Mutating a nanobody against an ArsR family regulator

The target, an ArsR family transcriptional regulator from Geobacteraceae: MDSHKSIAHLLKILGHPIRLKILLSMVNESKSVKNISEYLGLKQTTVSKHVALLKMNGIIEGKRNSSAMHYAIINSQAKKLINSLVCNTTQTNNVI

The starting nanobody: QVQLQESGGGLVQPGGSLRLSCAASGSISSRYVMGWYRQAPGKQREPVAISANRRIALYAEPVKGRFTISRDNAQNKVYLQMNSLKPEDTAVYYCWLLIVKSLSDSWGQGTQVTVSS

The site was largely helical and hydrophobic. The binder's framework lay against target L11, G15 and P17, its CDR2 against target I7, L11, L81 and L85, and its CDR1 against target L85 and C87. CDR3 covered target L20, K21, L24, Y39 and L40. Numbering is sequential along each chain, and residues belong to the binder unless marked as the target's. All structures and binding effects here were computed, and none has been tested experimentally.

The first step was V33M/D105E. V33 in CDR1 touched target L85, and D105 in CDR3 formed a salt bridge with target K21. Adding the pair was predicted to weaken binding. M33 reached target L20 as well, but the pose shifted and E105 lost the bridge, suggesting that the acid's length mattered.

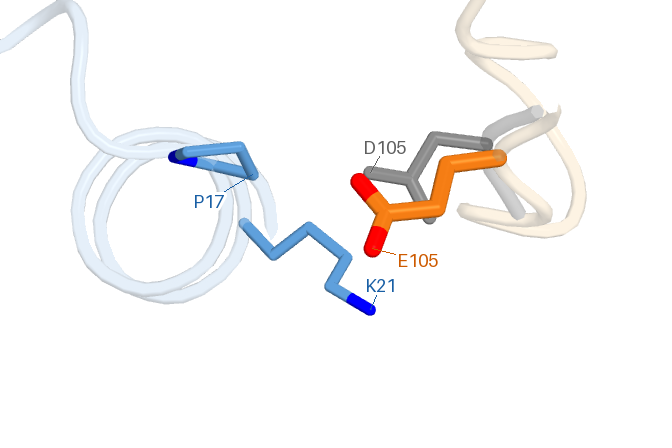
D105E near target P17 and K21, with the old side chain gray, the new one orange and the target's residues blue. Each close-up shows one of several predicted models, with close polar atoms joined by dashes; the text goes by what most predictions agree on, which may be fewer bonds.

Next came R31I/V33A/L103F. R31 lay against target C87, V33 against target L85, and L103 against target L24, S25, Y39 and L40. The mutations left the predicted hold far looser, with no reliable pose. Shrinking one hydrophobic contact while possibly crowding another may have been too much.

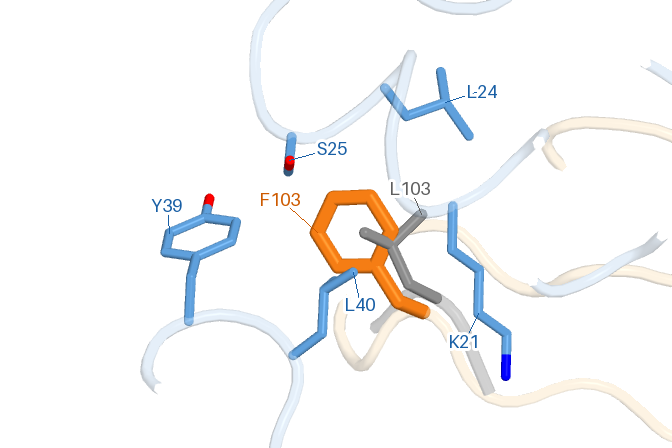
L103F beside target K21, L24, S25, Y39 and L40.

In V33L/I56Y/L58V, V33 again started on target L85, while in CDR2 I56 grazed target S84 and L58 touched target I7, L11 and L81. The computed verdict was improvement, and this became the working design. In a shifted pose, L33 kept target L85, Y56 covered target S84 and L85, and V58 retained target L11 and L81. The broad ring plausibly buried more surface, though the three mutations were not separated.

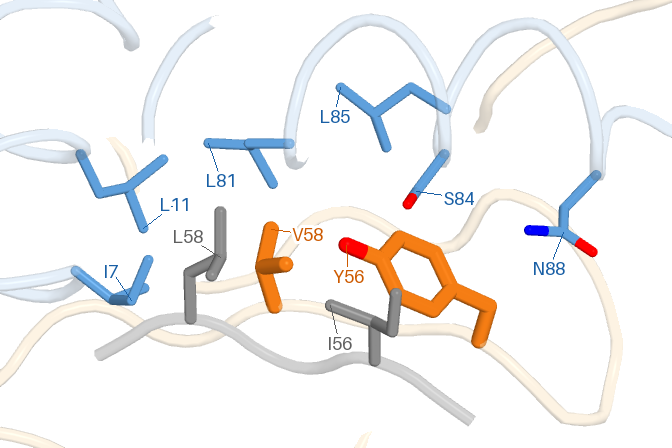
L58V and I56Y with target I7, L11, L81, S84 and L85.

S30F/Y59V changed residues that only brushed target Q91 and L11, respectively. Predicted affinity stayed about level, and the pair was dropped. Both replacements remained peripheral, presumably burying little.

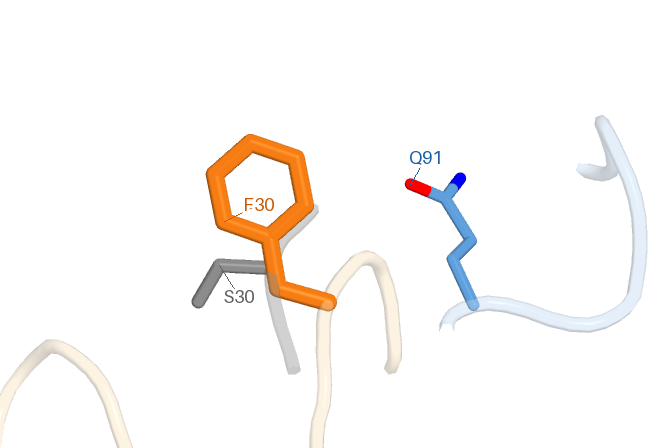
S30F near target Q91.

Y32F/Y56L replaced a CDR1 tyrosine skimming target T92 and the ring on target S84 and L85. The modeled association was weaker than in the working design. F32 had no stable contact, L56 kept only target S84, and the pose moved. The leucine may have covered too little, although position 32 could also have contributed.

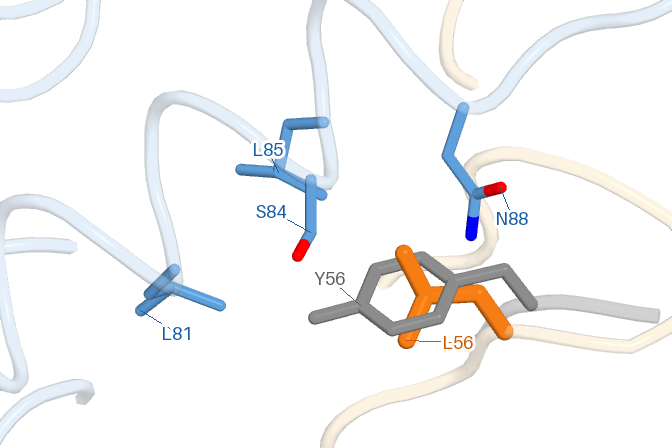
Y56L with target L81, S84, L85 and N88.

R54S shortened a CDR2 residue that had no persistent target contact. The variant showed essentially unchanged predicted binding and was set aside. The serine made no lasting contact either, so the charge seemed dispensable.

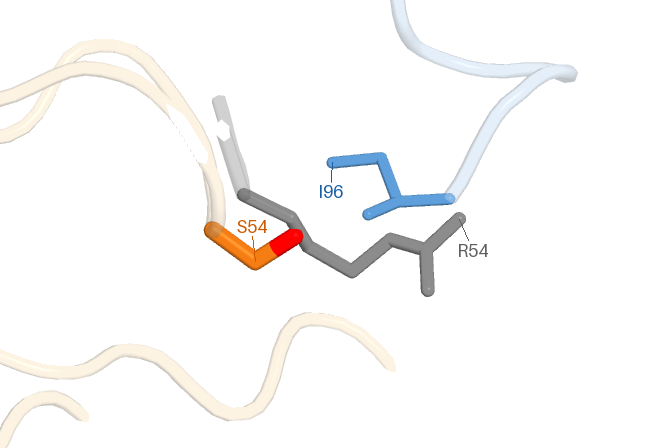
R54S with target I96.

Y32W enlarged the ring that skimmed target T92. This mutation alone was expected to weaken binding. W32 found no stable partner, and L103 regained a backbone hydrogen bond to target K21 seen in the starting design. These contacts did not explain the loss.

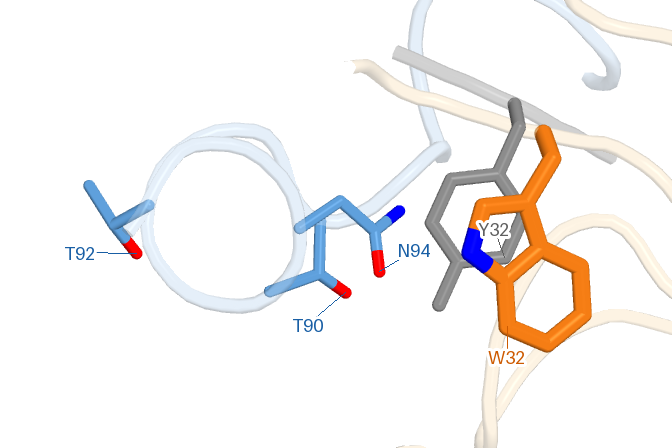
Y32W near target T90, T92 and N94.

A52Q/V58L/W96M altered three hydrophobic contacts: A52 on target L85, V58 on target L11 and L81, and CDR3's W96 on target L20. It left the modeled grip much looser. Q52 hydrogen-bonded to the target S84 backbone, but L58 kept only target L11, M96 disengaged, and the shifted pose pulled framework Y37 off target P17. One new hydrogen bond apparently could not repay the lost packing.

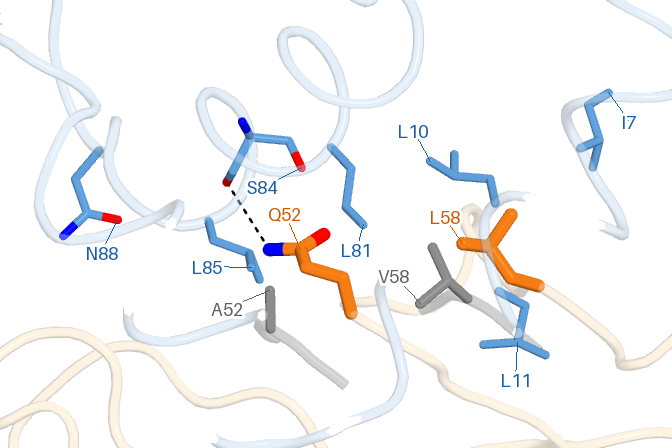
V58L and A52Q with target L11, L81, S84 and L85.

I28V/Y56E paired a CDR1 residue brushing target V95 and I96 with the tyrosine on target S84 and L85. The prediction was impaired binding. V28 stayed marginal, and E56 hydrogen-bonded to target S84 but gave up target L85. A carboxylate was probably a poor cover for that leucine.

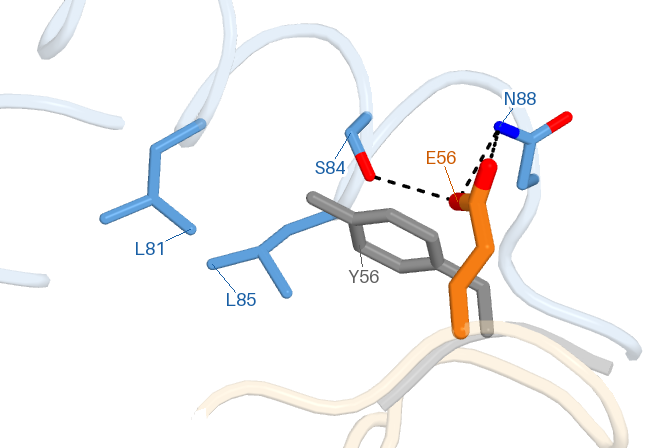
Y56E with target L81, S84, L85 and N88.

V100L lengthened a CDR3 residue that had begun on target V86 but by now touched nothing consistently. Predicted affinity rose, and L100 joined the working design. It packed against target L24 and T89, so the extra carbon seemed to bring nonpolar surface within reach.

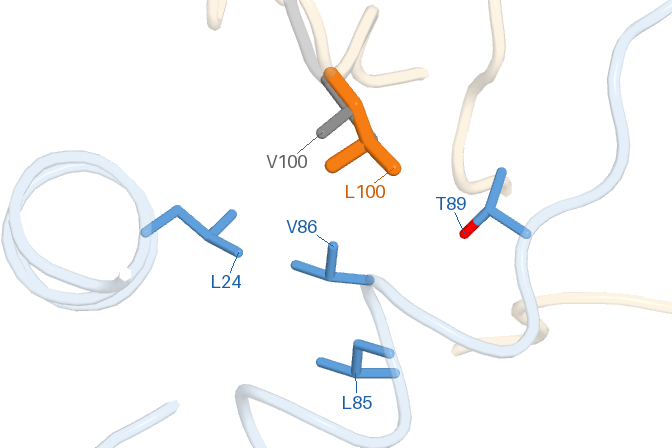
V100L among target L24, L85, V86 and T89.

Y32Q/L98E/D105Q changed Y32, now grazing target T89, and two partners of target K21: L98, which lay against it, and D105, its salt-bridge partner. The computed association was far weaker than the working design's, and no dependable pose emerged. An acid at 98 apparently could not replace both the packing and the original bridge.

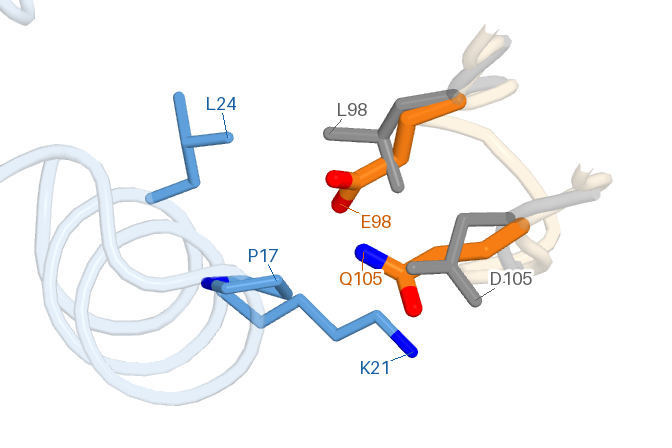
L98E and D105Q, laid onto the earlier design's pose, with target P17, K21 and L24.

G26V added a side chain where CDR1 just brushed target I96. The variant showed about the same predicted binding and was not kept. V26 made no steady contact, consistent with a position outside the interface proper.

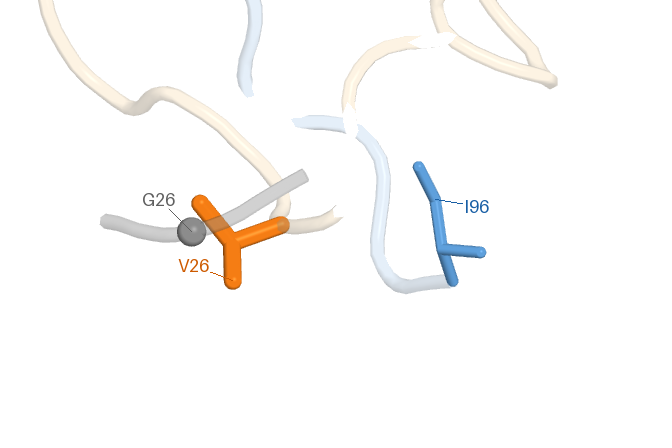
G26V near target I96.

S29I replaced a nearby serine that skimmed target T92. Adding it made no appreciable difference to expected binding, so S29 stayed. I29 had no lasting partner, and its hydrophobic surface probably went unused.

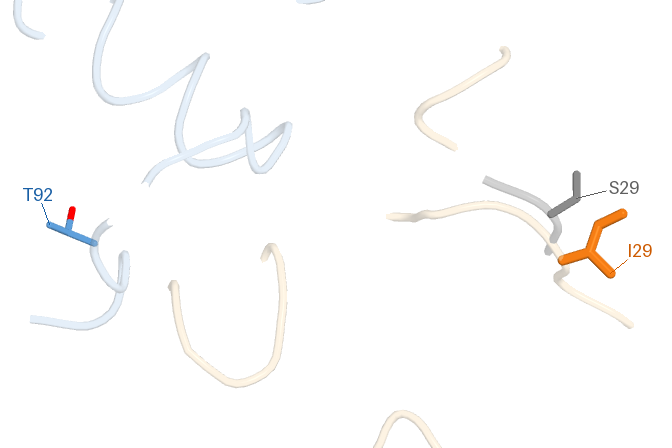
S29I near target T92.

G26L/Y32T/N53R combined two fringe residues, near target I96 and T89, with CDR2's N53, which hydrogen-bonded to the target N88 backbone. The predicted hold remained much as it was, and the working design stood. L26 and T32 made no stable contacts, R53 settled on target C87, and the pose shifted, costing R31 a hydrogen bond to the target V86 backbone. These polar contacts seemed expendable.

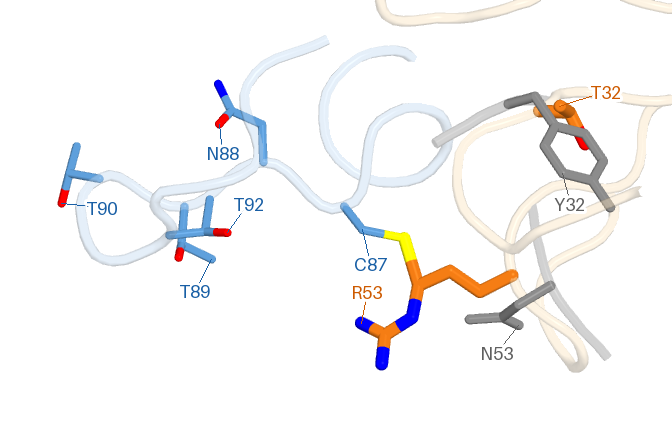
N53R and Y32T with target C87, N88, T89, T90 and T92.

In Y56I/Y59R/L98G, Y56 had covered target S84, L85 and N88, Y59 had grazed target A8 and L11, and L98 had rested on target K21. The computed verdict was severe impairment, without a trustworthy pose. Losing the ring and the leucine together likely stripped packing from both CDR2 and CDR3.

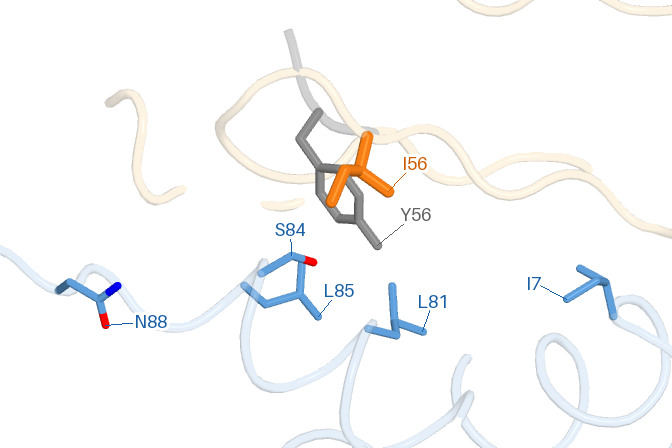
Y56I with target I7, L81, S84, L85 and N88.

G26L/V58M revisited the glycine near target I96 and the valine on target I7, L11 and L81. Predicted affinity fell. L26 made no steady contact, M58 traded target I7 and L11 for target L85, and R31 again lost its hydrogen bond. Since position 26 had tolerated substitution before, the longer methionine was the likelier cause.

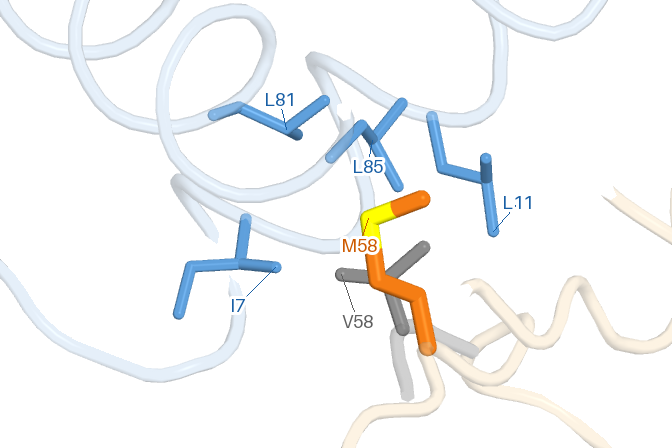
V58M with target I7, L11, L81 and L85.

N53Y/R54S replaced the asparagine bonded to target N88 and the unengaged arginine beside it. The modeled association was stronger, and both mutations entered the working design. Y53 had no stable contact, and S54 only brushed target S84, C87, T89 and T90, so the contacts offered no clear explanation. R54S alone had been neutral in an earlier background, hinting at Y53 or the combination.

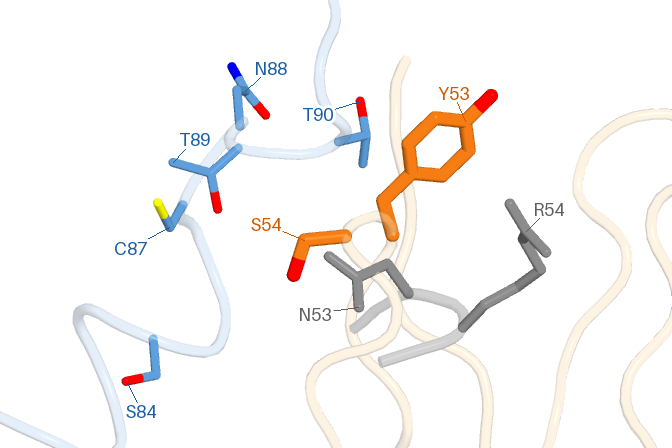
N53Y and R54S near target S84, C87, N88, T89 and T90.

W96F/L98Y/L103E changed the CDR3 residues on target L20, target K21 and the patch around target L24 and L40, respectively. The variant showed sharply reduced predicted binding and gave no credible pose. An acid facing that largely nonpolar patch was a plausible cause, though either aromatic substitution could have contributed.

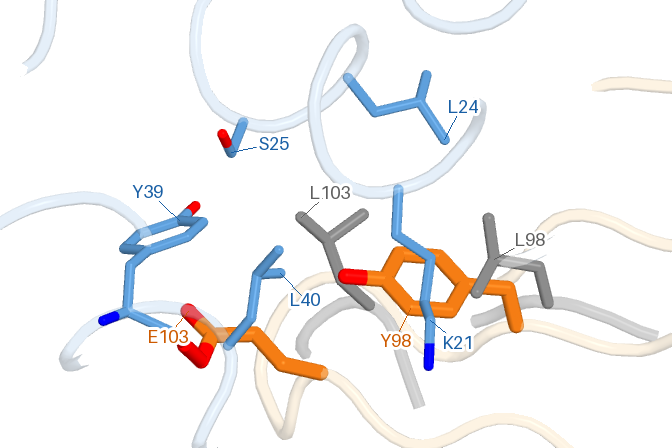
L103E and L98Y with target K21, L24, S25, Y39 and L40.

The best design therefore carried V33L/N53Y/R54S/I56Y/L58V/V100L, and was predicted to bind far better than the start, with a confidently modeled interface.

Its sequence: QVQLQESGGGLVQPGGSLRLSCAASGSISSRYLMGWYRQAPGKQREPVAISAYSRYAVYAEPVKGRFTISRDNAQNKVYLQMNSLKPEDTAVYYCWLLILKSLSDSWGQGTQVTVSS

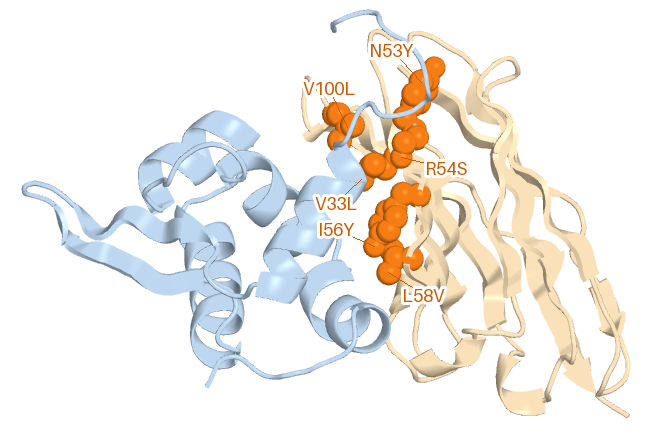
The final complex, with the target pale blue, the binder pale orange and the side chains that differ from the start as orange spheres.

For this target, the predictions favored well-fitted hydrophobic side chains around one salt bridge. Target L81 and L85 suited a cluster of leucine at 33, alanine at 52, tyrosine at 56 and a compact valine at 58, which also reached target I7 and L11. In CDR3, the models favored tryptophan at 96 on target L20, leucine at 98 and aspartate at 105 on target K21, leucine at 100, finally resting on target V86, and leucine at 103 on target L24, Y39 and L40. Framework Y37, P47 and W107, never varied, covered target L11, G15 and P17, while E61 hydrogen-bonded to target S6. Tyrosine at 53 with serine at 54 was also favored, for unclear reasons.

The predictions argued against tryptophan at 32 and, on evidence from combined mutations, against losing the ring at 56, lengthening 58, replacing D105, or putting acids or glycine in place of CDR3's leucines. Hydrophobic additions at 26, 29 and 30 brought no predicted benefit.